# Designing a minibinder against a Nitratifractor DnaJ domain protein

The target was the heat shock protein DnaJ domain protein from Nitratifractor.

Target sequence: MDIRKALEILGLPSLVTRREIKERYRQLARRYHPDRDEGDAARMGEINRAYETLMEYVENFRFRFDEEEINRHNPQASLNDKFKM

Starting binder sequence: SLSPAERAQRAREMRVLMYTLIDDFRDKNPGVPEEVLETLEEIAEEQGSHEEVIAETREAARRARENGDEEMAAALEAAEQYFVNFFAAPPQ

Predicted starting complex, target first:
Amino acid sequence: MDIRKALEILGLPSLVTRREIKERYRQLARRYHPDRDEGDAARMGEINRAYETLMEYVENFRFRFDEEEINRHNPQASLNDKFKM
Amino acid sequence: SLSPAERAQRAREMRVLMYTLIDDFRDKNPGVPEEVLETLEEIAEEQGSHEEVIAETREAARRARENGDEEMAAALEAAEQYFVNFFAAPPQ
């Protein structure tokens, strides 16, 4: 499933944490889970596929840990680099 | 009424939800023994409804108490209460 479509199905913005994805999934699942209403089975299947799409993306995301990225998360290190002349 | 294929699909969808709830339970209850989480996963794989999962979790807790495993019993009782609370909450 396309990531953009998965975000739309879950009603999530483009900048989200893993925890926010899980929380939104549980909110929708409470309403649509298979034991609640047979008429919503297609909706629950769509929600599950969207959730699994996003969680696979998150699980396989490659975080960058090179010096540029380290300095971005450590402003003190970035300032030190500027003074290395 | 659902076809056999539709019933199987709903059971798979419920299992996805149950794994997510077990993961949330672990996050909210650090220190839960790994064998408790494994037991919950086995229950989720074997049962087709949330009511069956709750009933089997309650039974697993009862067996743990009968065997004198107080730590496992307490964790399974907490898991049962977590599931009861999730499914009892009103939908949005």

All structures and outcomes here were computed, not measured by experiment.

## Trial 1

Valine in place of Phe87 and phenylalanine in place of Gln92 were together predicted to be strongly deleterious. The binder's Phe87, in helix 4, had rested against target His33, while its terminal Gln92 had touched Gln27 and hydrogen-bonded through its backbone to Arg31. No reliable complex emerged, and neither change could be singled out. The starting design remained the current lead.

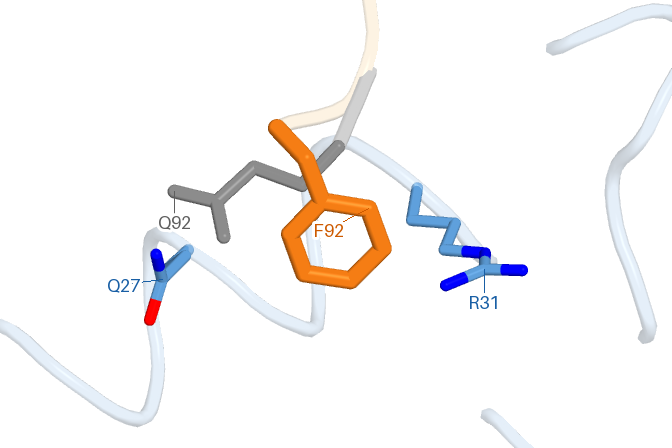
Phenylalanine in place of Gln92 near target Gln27 and Arg31, with the old side chain gray, the new one orange and target residues blue. Only one of the repeated predictions is pictured each time, with dashes for its possible hydrogen bonds; only those that persist from model to model count as bonds in the text.

## Trial 2

Phenylalanine in place of His50, with arginine in place of Pro91, was predicted to be neutral and was not kept. In helix 3, His50 had hydrogen-bonded to target Asp35, which phenylalanine only grazed. In the tail, arginine lost proline's packing on target Arg31 and Arg36. New contacts from binder Val16 and Thr20 may have offset the losses.

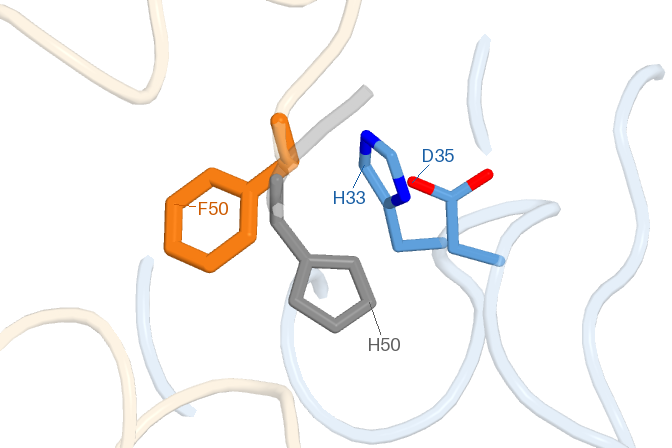
Phenylalanine in place of His50, with target His33 and Asp35.

## Trial 3

The prediction for isoleucine in place of Val16 was neutral. This helix 1 position extended its reach from target Asn48 to Tyr25 and Tyr51, but the binder's tail lost packing on Arg30 and Arg36, perhaps cancelling the gain. Valine stayed.

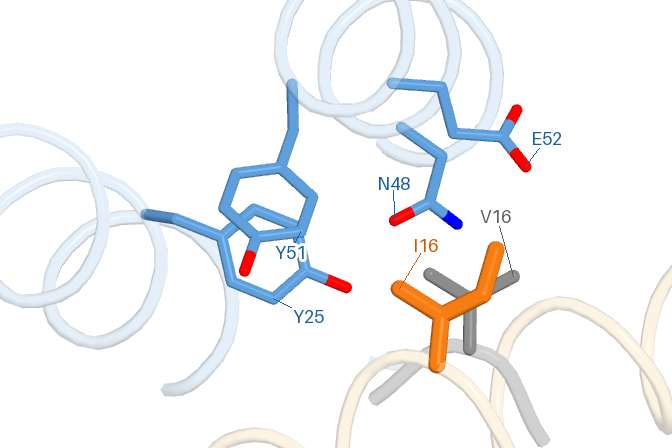
Isoleucine in place of Val16, among target Tyr25, Asn48, Tyr51 and Glu52.

## Trial 4

Phenylalanine in place of Leu17 was predicted to be beneficial. Leucine, in helix 1, had lain against target Tyr25, Ala29 and His33. The ring kept these partners and also reached Met44, probably filling this largely nonpolar pocket more completely. This design became the current lead.

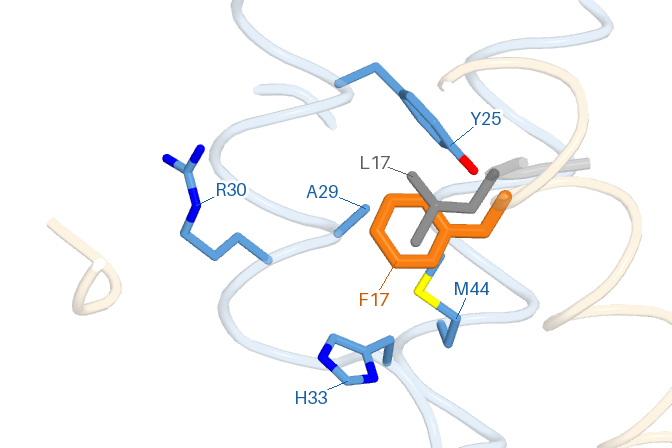
Phenylalanine in place of Leu17, with target Tyr25, Ala29, His33 and Met44.

## Trial 5

Tyrosine in place of Glu13, in helix 1, was predicted to be deleterious and was dropped. Both residues packed on target Met44 and Gly45, but tyrosine lost the hydrogen bonding to Asn48, and binder Phe17 slipped off Met44. Added bulk apparently could not replace the polar contact.

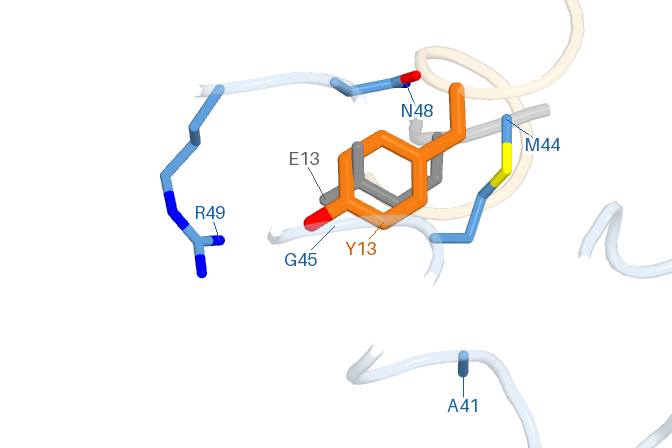
Tyrosine in place of Glu13, beside target Met44, Gly45 and Asn48.

## Trial 6

With glutamine in place of Met14, the predicted effect was strongly deleterious. Methionine had reached from helix 1 to target His33 and Asp35, whereas glutamine touched only His33. Binder Arg10 also lost its hydrogen bond to the backbone of target Pro34. A polar amide probably sat less well against this loop, and methionine was retained.

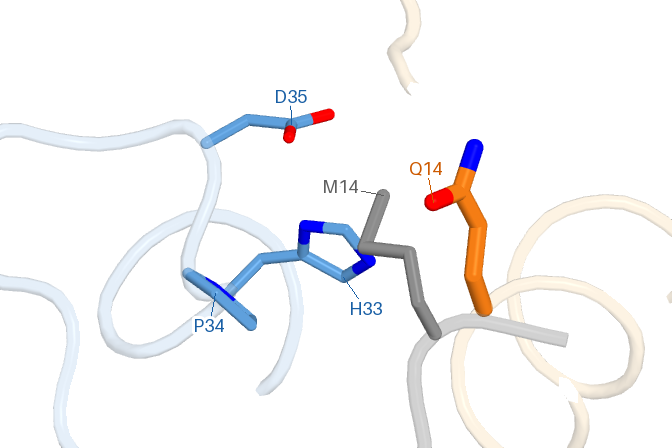
Glutamine in place of Met14, near target His33, Pro34 and Asp35.

## Trial 7

Asparagine in place of Pro90 was predicted to be strongly deleterious and was discarded. The complex could no longer be modelled reliably. This tail proline had only brushed target Arg30, so contacts did not explain the result, although its ring may have restrained the backbone usefully.

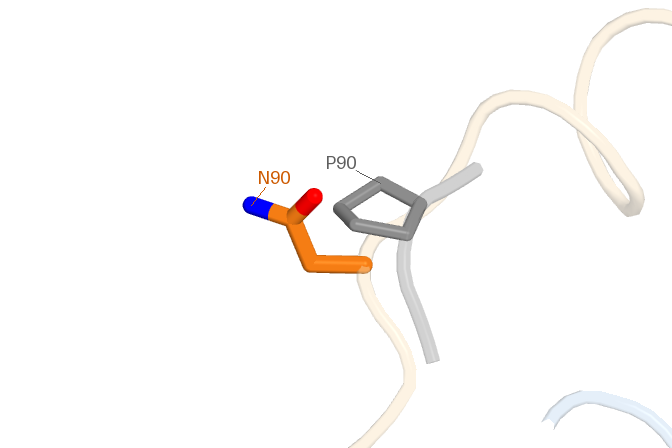
Asparagine in place of Pro90, with no target residue close enough to be drawn.

## Trial 8

Lysine in place of Arg10 and leucine in place of Val16, both in helix 1, were jointly predicted to be deleterious. Lysine still touched target Pro34 but lacked arginine's hydrogen bond to its backbone. Leucine added target Glu52 to the Asn48 contact, while binder Phe17 left Tyr25. Either change could have been responsible, and neither was kept.

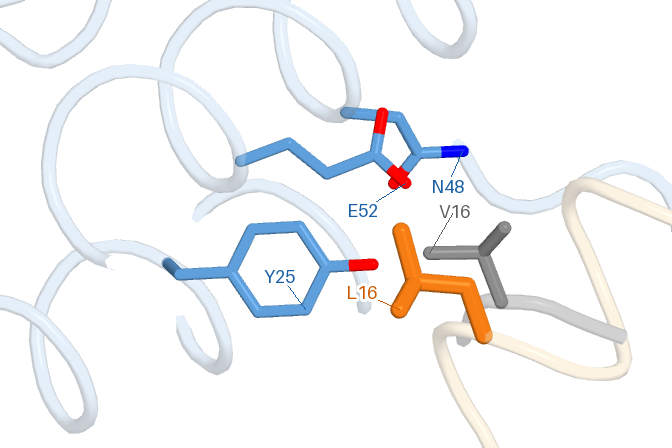
Leucine in place of Val16, with target Tyr25, Asn48 and Glu52.

## Trial 9

Isoleucine in place of Thr20, combined with phenylalanine in place of Leu21, gave a strongly deleterious prediction. Thr20 had packed on target Tyr25 and Tyr51, and Leu21 on Arg26. Enlarging these helix 1 neighbors together may have crowded the interface, but there was no dependable model to inspect. The current lead stood.

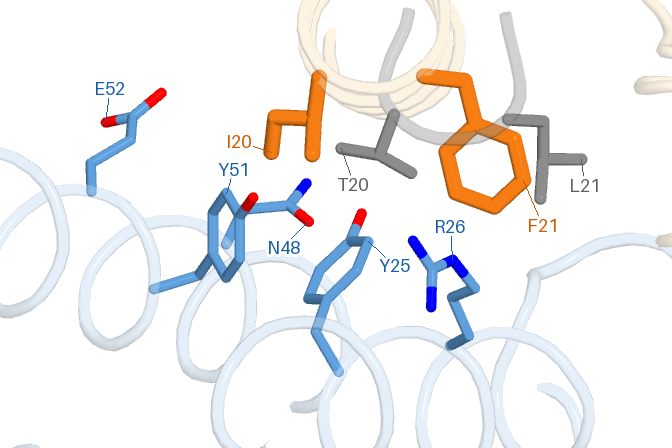
Isoleucine in place of Thr20 and phenylalanine in place of Leu21, near target Tyr25, Arg26 and Tyr51.

## Trial 10

Tyrosine in place of His50 was predicted to be deleterious and was set aside. It gave up histidine's hydrogen bonding to target Asp35, and binder Arg10 came away from Pro34. Phenylalanine had lost the same Asp35 bonding in the neutral pair of trial 2, so that loss alone was an incomplete explanation.

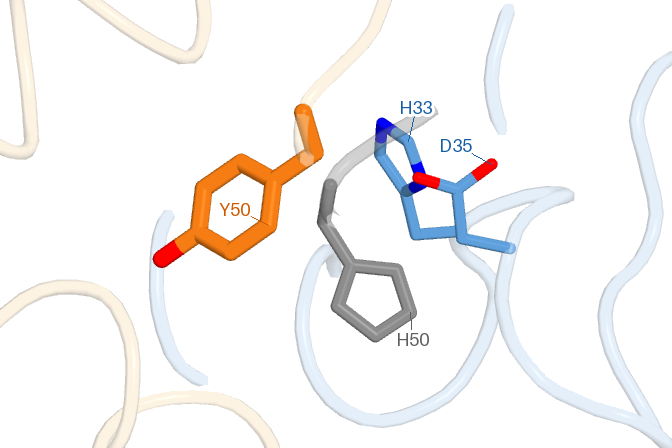
Tyrosine in place of His50, beside target His33 and Asp35.

## Trial 11

Tyrosine in place of Asp24 and histidine in place of Ser49 were predicted to be strongly deleterious as a pair. Asp24, in helix 1, had formed a salt bridge with target Arg26, while the loop residue Ser49 had scarcely met Asp35. No credible complex remained, and both changes were dropped. Removing the charge was a plausible cause, though it was not tested alone.

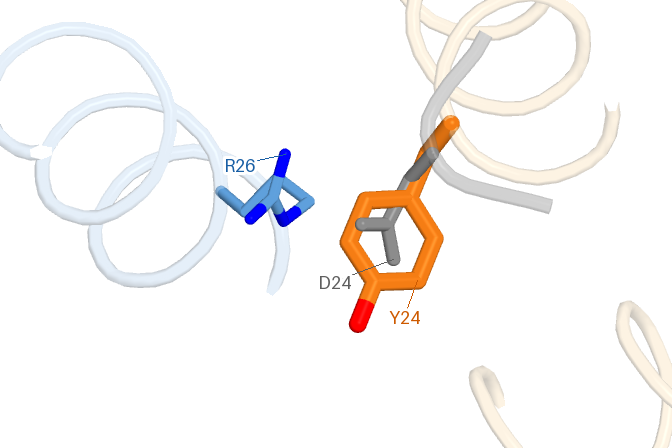
Tyrosine in place of Asp24, with target Arg26.

## Trial 12

For arginine in place of Glu13, the prediction was deleterious. Arginine packed on target Ala41 instead of Met44 and Gly45, and held Asn48 only through the binder's backbone. As with tyrosine, the side-chain hydrogen bond to Asn48 was gone, suggesting that it mattered. Glutamate stayed in the current lead.

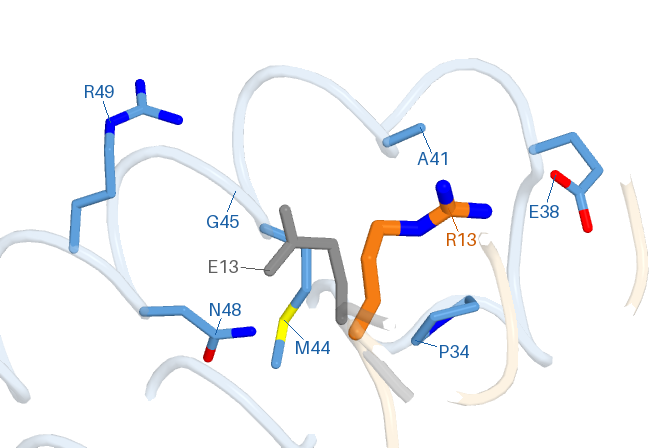
Arginine in place of Glu13, with target Ala41, Met44, Gly45 and Asn48.

## Trial 13

Glutamate in place of Asp24, alongside aspartate in place of Ala89, was predicted to be strongly deleterious. Despite its unchanged charge, Glu24 lost the salt bridge to target Arg26, and binder Leu21 also left that arginine. In the tail, Asp89 turned a packing contact with target Arg30 into a salt bridge. Side-chain length may have mattered at position 24, but the effects were inseparable, and the pair was rejected.

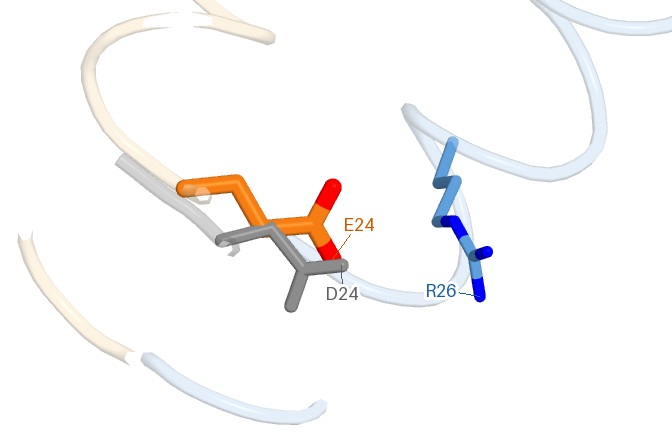
Glutamate in place of Asp24, near target Arg26.

## Trial 14

Tyrosine in place of Phe17 was predicted to be strongly deleterious. It kept the ring's packing partners and gained a backbone hydrogen bond to target Tyr25, while binder Met14 lost Asp35. These small shifts hardly explained so large an effect, though burying a hydroxyl in a largely nonpolar pocket may have been costly. Phenylalanine was retained.

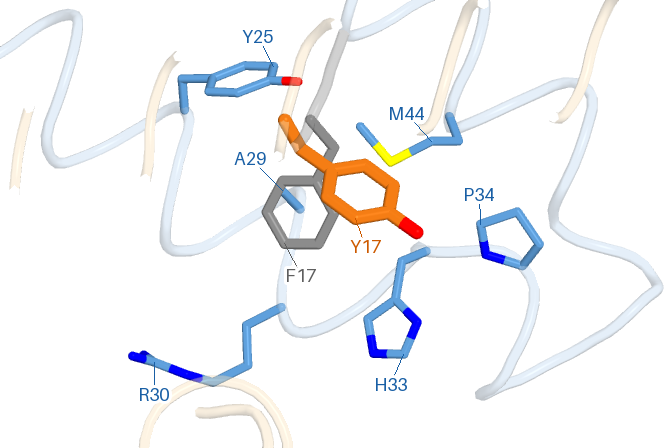
Tyrosine in place of Phe17, among target Tyr25, Ala29, His33 and Met44.

## Trial 15

Asparagine in place of Thr20 was predicted to be beneficial and entered the current lead. It preserved packing on target Tyr25 and Tyr51 and added a hydrogen bond to Tyr25. Elsewhere, binder Asp27 gained a salt bridge to target Arg18 and binder Phe86 reached Ala29, although Leu21 left Arg26. The benefit could have come from these wider adjustments or from removing threonine's branch near the helix backbone.

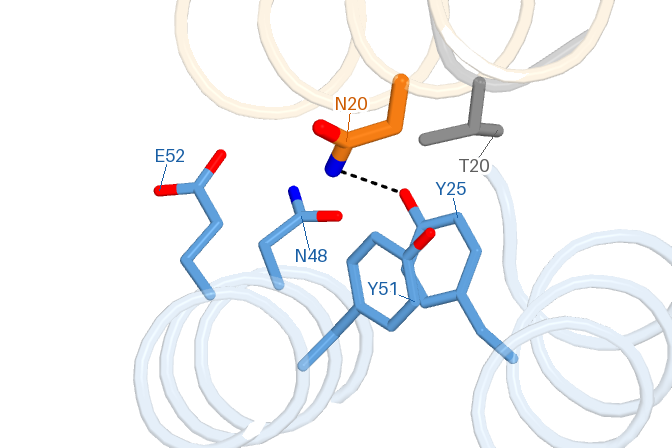
Asparagine in place of Thr20, with target Tyr25 and Tyr51.

## Trial 16

Alanine in place of Pro91 had a neutral predicted effect and was not adopted. Proline had touched target Arg30, Arg31 and Arg36, and alanine kept only Arg31. In line with trial 2, this tail position appeared to contribute little.

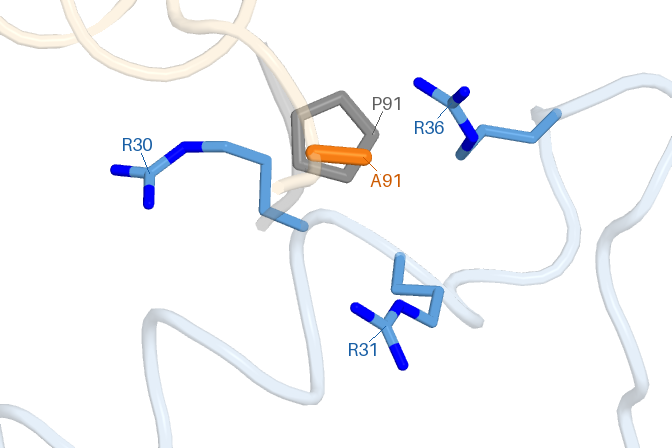
Alanine in place of Pro91, near target Arg30, Arg31 and Arg36.

## Trial 17

Aspartate in place of Glu13 and glycine in place of Gln47 were together predicted to be beneficial, giving a new current lead. Aspartate kept the hydrogen bonding to target Asn48 and packed on Met44 instead of Gly45, but lost a salt bridge to Arg49. Binder Val16 gained target Tyr51 and Glu52, while Asn20 lost its hydrogen bond to Tyr25. Neither residue at loop position 47 held a lasting target contact. A shorter acid may have let helix 1 settle better, or glycine may have eased the loop.

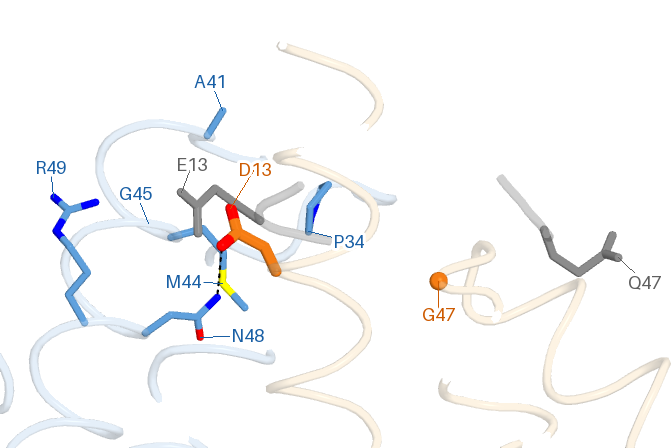
Aspartate in place of Glu13 and glycine in place of Gln47, with target Met44, Gly45, Asn48 and Arg49.

## Trial 18

Alanine in place of Asn20 was predicted to be neutral, so asparagine stayed. In the current lead, Asn20 had hydrogen-bonded to target Arg26, Tyr51 and the backbone of Lys22. Alanine simply packed on Tyr25 and Tyr51, while binder Asp27 regained a salt bridge to Lys22. The hydrogen bonds thus seemed dispensable, and a small side chain without threonine's branching may have been enough.

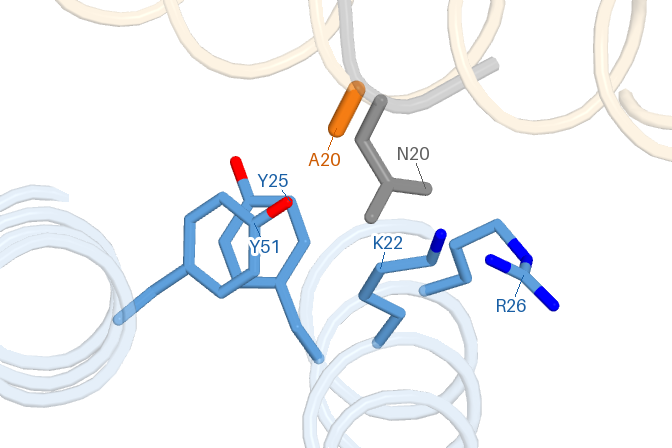
Alanine in place of Asn20, with target Lys22, Tyr25, Arg26 and Tyr51.

## The final design

The best design came from trial 17 and differed from the start by Asp13, Phe17, Asn20 and Gly47. It was predicted to be far better than the starting binder, with a confidently modelled interface.

Final binder sequence: SLSPAERAQRARDMRVFMYNLIDDFRDKNPGVPEEVLETLEEIAEEGGSHEEVIAETREAARRARENGDEEMAAALEAAEQYFVNFFAAPPQ

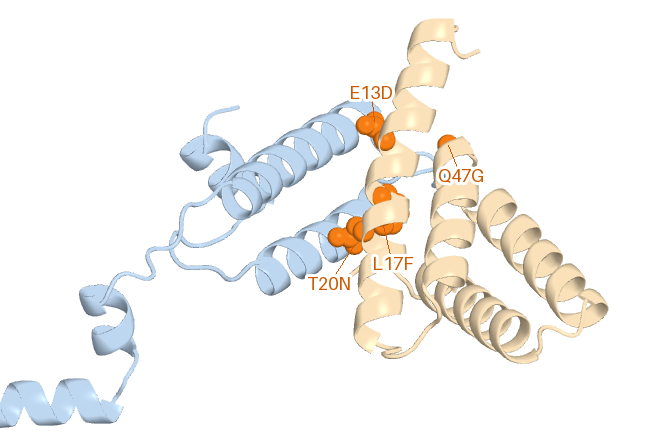
The final complex, with the target pale blue, the binder pale orange and side chains that differ from the start shown as orange spheres.

## What the target wants from a binder

The predictions favored an interface carried by binder helix 1: phenylalanine at 17 against target Ala29, His33 and Met44, methionine at 14 against the Pro34 loop, and valine or isoleucine at 16 near Asn48 and Tyr51. Position 13 suited an acid that hydrogen-bonded to Asn48, and position 20 suited asparagine or alanine.

Around this core, the best model paired binder Arg10 and His50 with target Asp35, binder Asp23 with Lys22, and binder Asp24 with Arg26. Binder Phe86 and Phe87 covered target Arg30 and His33. Apart from His50, none of these was changed alone.

The predictions argued against tyrosine at binder positions 13, 17 or 50, arginine at 13, glutamine at 14 and asparagine in place of Pro90. Enlarging 20 and 21 together, or replacing Asp24 or Phe87, also fared badly, though only as paired changes.